Q: What is the target, and where does the binder sit?

A: The target is a DUF1349 domain-containing protein. An 89-residue minibinder sits against a site made of strands, loops and a helical stretch. All structures and binding outcomes here are computed rather than measured.

Q: The target sequence is: MEFETWESPFEEGTAWIIDVSWSIDKWSLTKSSGAKVEILGNPKHKDIDLIARVFHEETEALYELAFETVNAYRLLDEHGLLYLWSSERPKKNTFKLKGHPWHEESPLSFAMGNNQEWSHMLVTNDECLEVICSESPKITKVENVRFSGNTT

The starting binder is: VSQRTVQEALSIFDRLIEIAEGNNRRQIKKAKDVFIGFIEETDVEKQKLILIYIIMRLSKQQKNFDPGEEEYILLQELIQKVAELLRQL

This is the structural model for those sequences.
């Protein structure tokens, strides 16, 4: 297995995946009869296949990752990474990965433009998100997240 | 492989992405990204697999349109260009 750098504001320390959204802004079909079917979806997913939100303890911030073109992704319990744990993987939350068992199962999924054979890996405290995508995600800091108790 | 045909295919991809919407545009953009993978690939056997996959993907997408629609016509032309490249390998 080979590893490359994928830099992120949360590559060090403790990160948490808050949610992952695979969606579309609009779904449509034209039947052979000429009739159209149209189903409205989530406008945030116009030209963005996958959106993930990540909380980072050290910066106390919520980040949004927008993956524009995604051929495949998987969200795994941390236990699903046993073969990665036995390797000399980077000690960072974010890195790129090449030459792992997923490639043998679905080799054409990895034929993505500028990121051929590579996946983007996000390792967090509870889950790991791995994405086969043509470009690194756009990462935006949504806002600083303040801890609050039962009082305001 | 013919660079003229590659450029013609890219032009058709771009026109399709311009006019298609929603799920159809998403799938055409993915097919273009895979086609760029073909351009960058040097292993002939991998190149063949990529082009076969693109043809299958575009043929499936074409069924989402009526034969009179511009997208259908452009997809037919694009499939022919990609098949031409496959025959050259």

The first trial makes the binder swap R25W. What does it replace?

A: An arginine in helix 2 that forms a salt bridge with target D47. The swap is predicted to diminish binding sharply, and no reliable bound arrangement emerges. Tryptophan probably cannot make up for the lost charge pair.

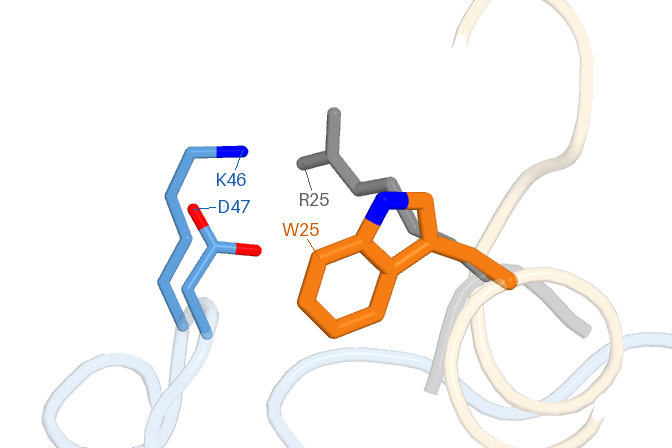
R25W near target K46 and D47, with the old side chain gray, the new one orange and target residues blue. Each close-up shows one of several predicted models, with close polar atoms joined by dashes; the text goes by what most predictions agree on, which may be fewer bonds.

Q: What about K30L, in the same helix?

A: Binder K30 pairs with target D49, rests against T69 and hydrogen-bonds to the V70 backbone. Leucine is predicted to boost binding, making this the current lead. It packs against target N71 and M112, and binder D33 also gains contact with M112. Nonpolar packing may be worth more here than the salt bridge.

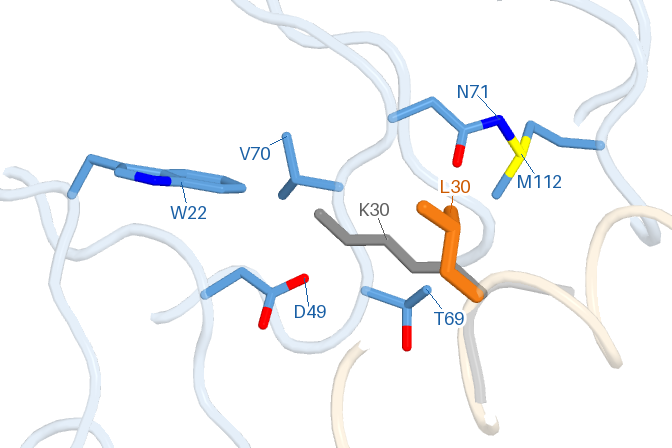
K30L among target D49, T69, V70, N71 and M112.

Q: How do K29G and F65Y fare together?

A: Binder K29 forms a salt bridge with target D47, while F65, in a binder loop, grazes target T30. The variant is expected to be a much weaker binder, and its placement is uncertain. Glycine removes a charge and may loosen helix 2, but the two effects cannot be separated.

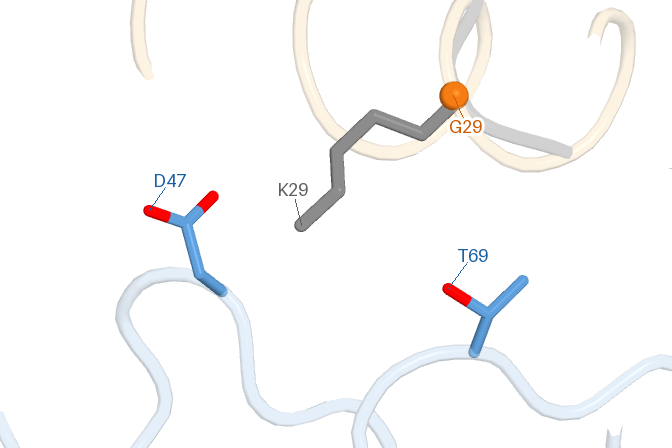
K29G, overlaid on the earlier design's pose, near target D47 and T69.

Q: And K46F with M56D?

A: Both lie in helix 3, and neither old residue touches the target steadily. The pair is predicted to boost binding, so both join the current lead. Binder F46 packs against target P107, L108 and A111, while binder D56 makes no steady contact. Binder D33 shifts its packing from target M112 to S134. Covering a nonpolar patch plausibly explains the gain, though this trial isolates neither swap.

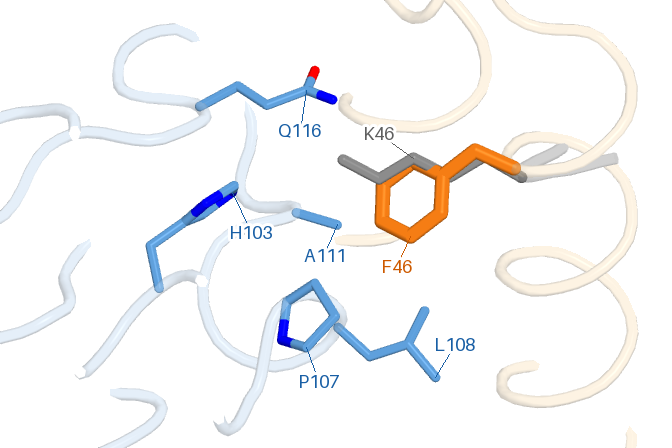
K46F beside target P107, L108 and A111.

Q: What does N23R do?

A: Binder N23, early in helix 2, lies against target W27 and hydrogen-bonds to the backbones of K26 and S28. Arginine is predicted to diminish binding greatly, leaving no dependable pose. A short polar side chain probably fits this strand more closely.

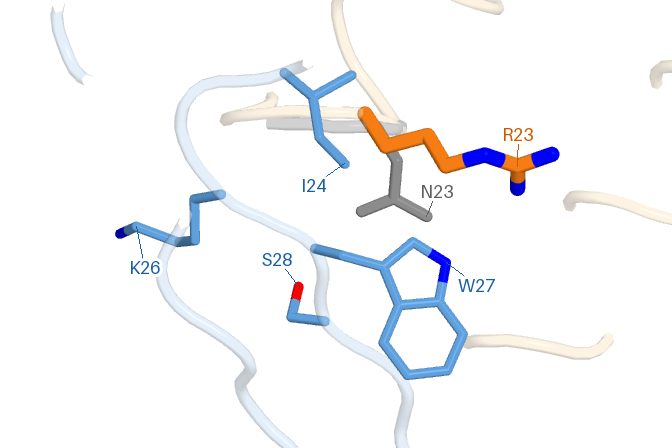
N23R beside target K26, W27 and S28.

Q: What happens with E40N?

A: Binder E40, at the other end of helix 2, rests on target G113. Predicted binding is about the same, and the current lead keeps E40. Asparagine hydrogen-bonds to the G113 backbone, perhaps trading one modest contact for another.

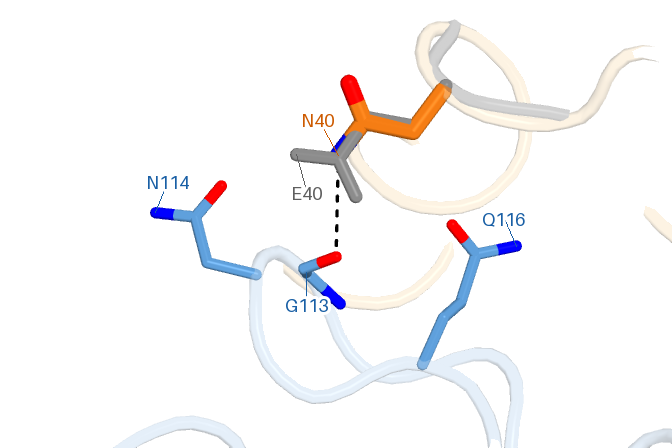
E40N near target G113, N114 and Q116.

Q: And D33S?

A: Binder D33, in helix 2, shares a backbone hydrogen bond with target G113, and both touches and hydrogen-bonds to S134. The serine variant is expected to be a stronger binder and becomes the current lead. It gives up S134 but keeps the backbone link and adds a hydrogen bond to the G113 backbone. A neutral side chain may be easier to bury against this loop.

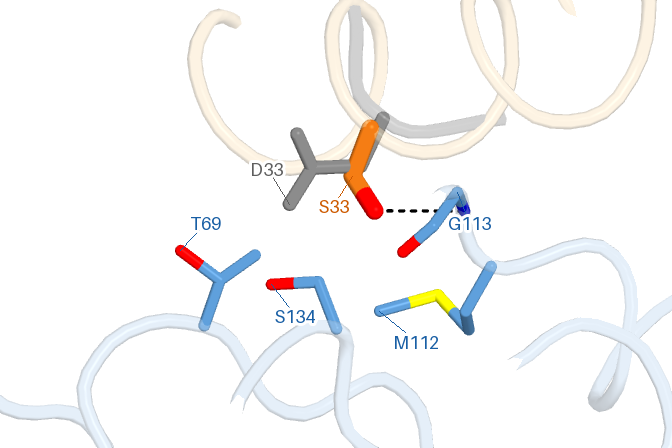
D33S near target M112, G113 and S134.

Q: What follows from G22D?

A: This loop glycine only brushes target I24, D25 and K26. The swap is predicted to diminish binding. Aspartate forms a salt bridge with target K26 and a hydrogen bond with S28, but K26 loses its salt bridge to binder E21 and its backbone bond to binder N23. The new contacts seem to displace more useful ones.

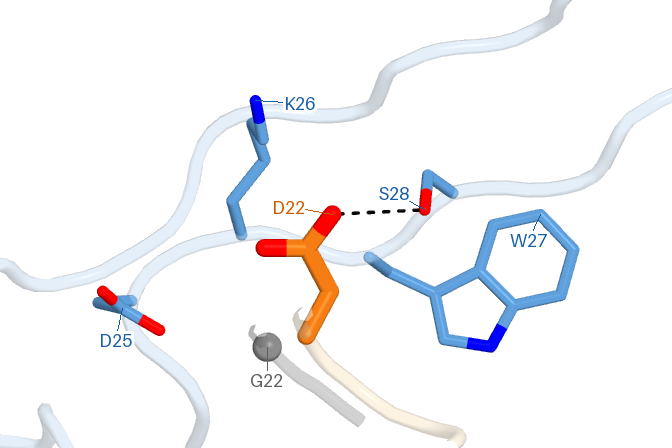
G22D beside target D25, K26 and S28.

Q: How does R26H compare?

A: Binder R26, in helix 2, packs against target I24 and D49, forms a salt bridge with D49 and hydrogen-bonds to the S23 backbone. With histidine, the design is expected to be a far weaker binder. The packing survives, along with a hydrogen bond to D49, but the salt bridge and S23 bond go. Arginine's charge and reach both appear to matter.

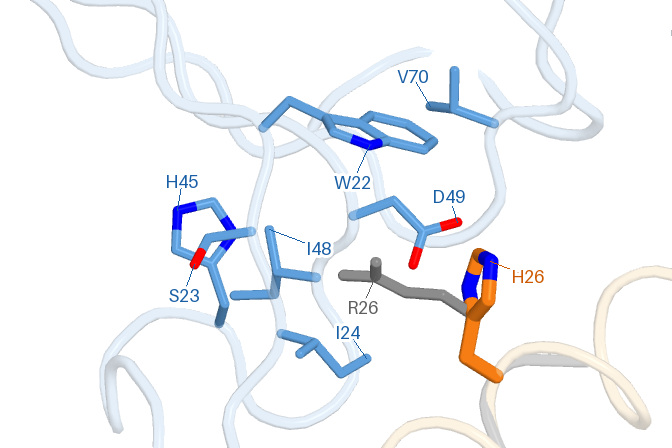
R26H among target S23, I24 and D49.

Q: What about F46I?

A: In the current lead, binder F46 lies against target P107 and L108. Isoleucine is predicted to diminish binding steeply, and the binder cannot be placed with confidence. The patch seems to need the broad ring, which supports a role for F46 in the earlier paired gain.

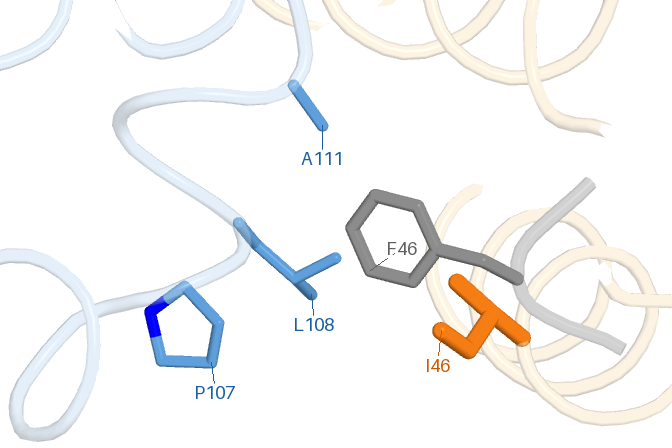
F46I beside target P107, L108 and A111.

Q: And L30E?

A: Binder L30 nestles against target T69, N71 and M112. This variant is expected to be a much weaker binder, with no settled pose. Glutamate probably spoils the nonpolar packing and brings a like charge near target D49.

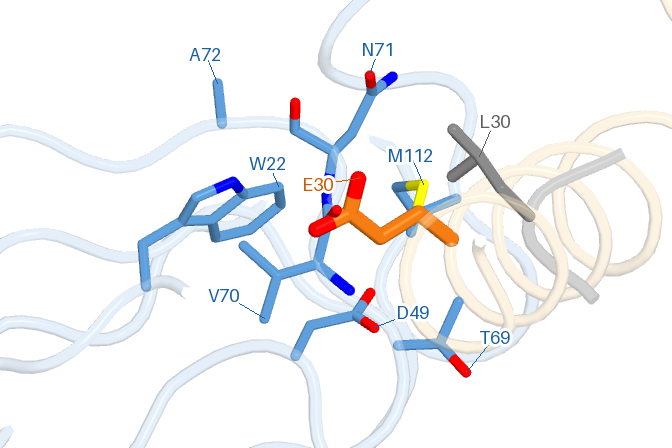
L30E, overlaid on the earlier design's pose, near target D49, T69, N71 and M112.

Q: What does R26N change?

A: It removes the arginine that engages target S23, I24 and D49, and is predicted to diminish binding severely. Asparagine manages only a hydrogen bond to D49, and binder S33 loses a bond to the target G113 backbone. As with histidine, a hydrogen bond seems a poor substitute for the charge pair.

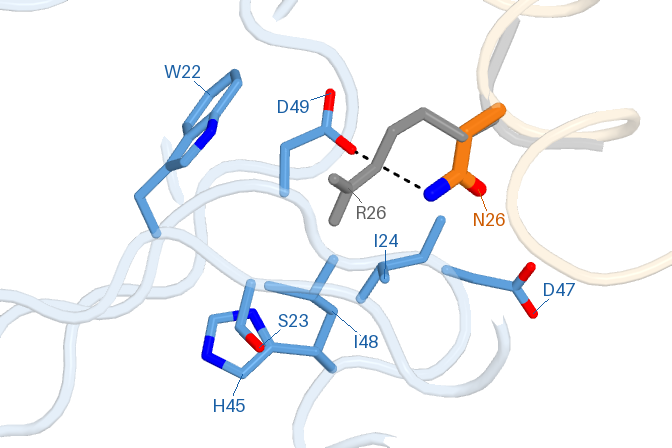
R26N among target S23, I24 and D49.

Q: How does Y53W fare?

A: Binder Y53, in helix 3, only skims target N71 in the current lead. The swap is predicted to leave binding essentially unchanged and is not kept. Tryptophan grazes target L108. Binder R26 gains packing with target W22, while binder S33 loses a bond to target G113. Neither ring appears to contribute much.

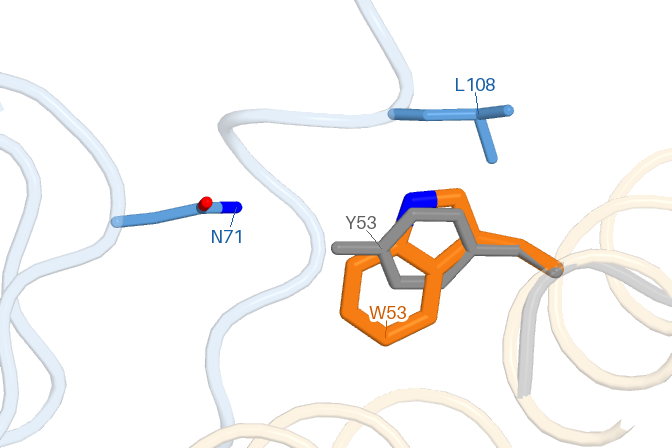
Y53W near target N71 and L108.

Q: What about V34K with L49R?

A: Binder V34, in helix 2, lightly touches target A111 and M112, and binder L49, in helix 3, brushes target L108. Expected binding holds about level, so the current lead stands. Lysine hydrogen-bonds to target N71 and the backbones of L108, S109 and A111, while arginine stays marginal. Binder F46 also gains packing with target A111. The cost of stripping water from lysine may offset its new bonds.

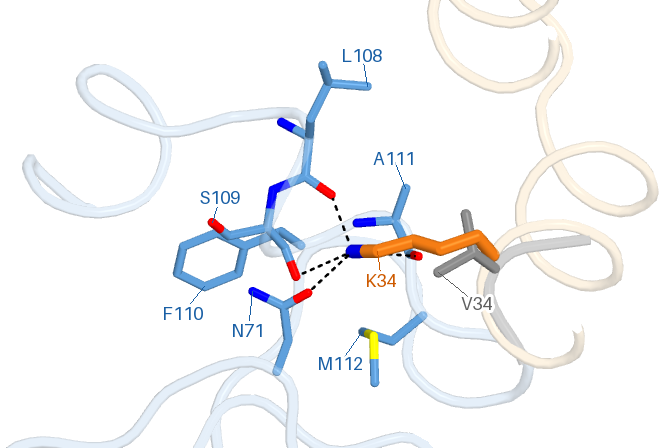
V34K among target N71, L108, S109 and A111.

Q: And S33H?

A: Binder S33 hydrogen-bonds to the target G113 backbone. Histidine makes little predicted difference, and serine stays. The ring packs against target T69 and S134, and the backbone link to G113 persists. This suggests that shedding aspartate's charge matters more than being small.

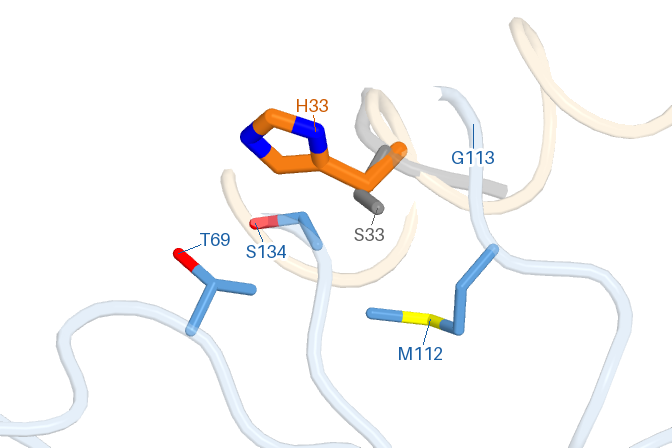
S33H near target T69, G113 and S134.

Q: What does N23R do now that the current lead carries S33?

A: Here binder N23 has its backbone bond to target K26, packs against W27 and S28, and hydrogen-bonds to both the backbone and side chain of S28. The variant is again expected to be a far weaker binder. Arginine retains the K26 and W27 contacts but loses S28, which points to those bonds as asparagine's advantage.

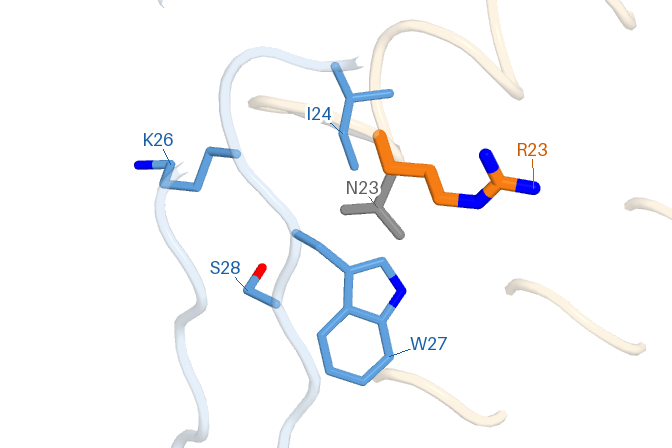
N23R near target I24, K26, W27 and S28.

Q: What comes of S33N with N64H?

A: Binder S33 hydrogen-bonds to target G113, and binder N64, in helix 3, to target T30. Together the swaps are predicted to diminish binding greatly. Asparagine adds contacts with target N71, M112 and S134, and histidine with W27, S28 and L29. However, binder N23 loses its bond to the target S28 backbone, and binder L30 loses target T69 and M112. Those losses may outweigh the gains, though neither swap can be blamed alone.

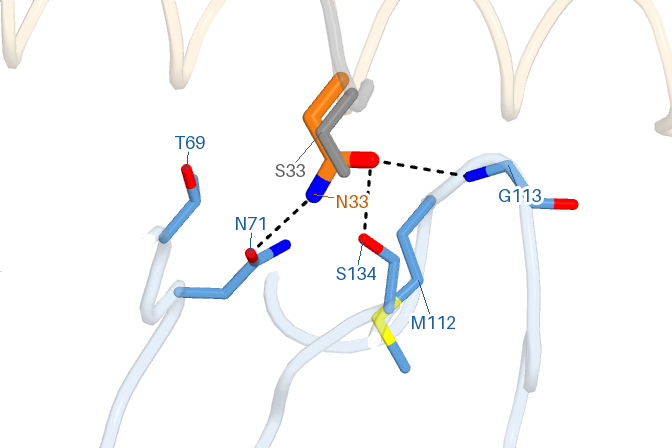
S33N among target N71, M112, G113 and S134.

Q: And E41F?

A: Binder E41, in a loop, hydrogen-bonds to target Q116 but sits near the like charge of E117. The swap is predicted to diminish binding sharply. Phenylalanine packs against Q116 without the hydrogen bond, and binder E40 loses its contacts with target G113 and N114. Loosening this edge probably costs more than relieving the repulsion saves.

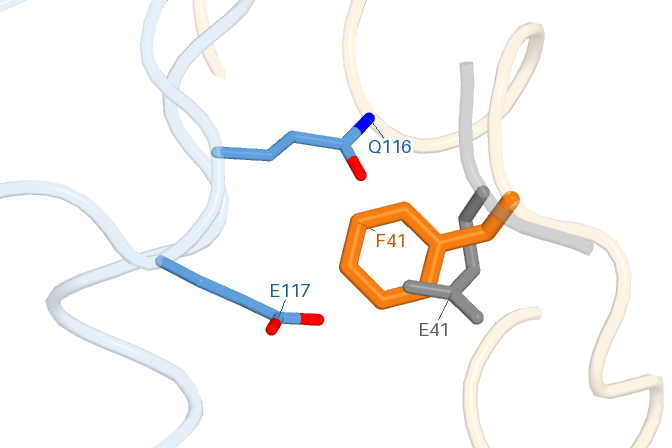
E41F beside target Q116 and E117.

Q: Which design ranks best overall?

A: The one carrying K30L, D33S, K46F and M56D. It is expected to be a much stronger binder than the start, and its interface is modelled with confidence.

Its sequence is: VSQRTVQEALSIFDRLIEIAEGNNRRQIKLAKSVFIGFIEETDVEFQKLILIYIIDRLSKQQKNFDPGEEEYILLQELIQKVAELLRQL

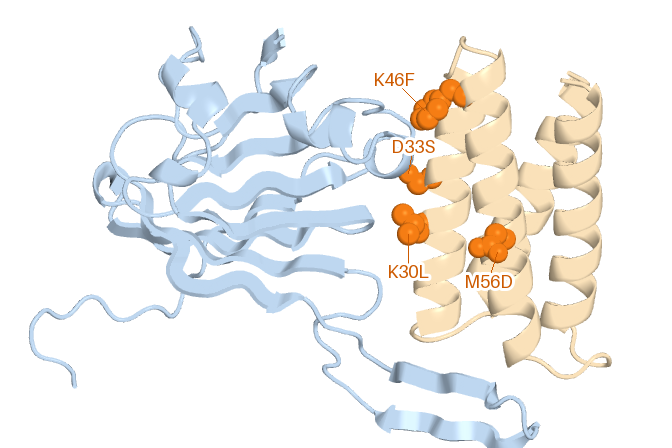
The final complex, with the target pale blue, the binder pale orange and side chains that differ from the start as orange spheres.

Q: What does this target want from a binder?

A: The predictions favor long, positive side chains along helix 2, with binder R25 and K29 facing target D47 and binder R26 facing target D49, although K29 is only changed in a pair. They also favor nonpolar packing, from a leucine at binder position 30 against target T69, N71 and M112, and a phenylalanine at binder position 46 over target P107 and L108.

Among polar contacts, they prefer binder N23 against target S28, a neutral residue such as serine at binder position 33 beside target G113, and binder E41 bonding to target Q116. In the binder, they argue against acids at 22 or 30, arginine at 23, shorter neutral residues at 26, isoleucine at 46, and bulky aromatics at 25 or 41. Extra contacts are not expected to help when they disturb these existing ones.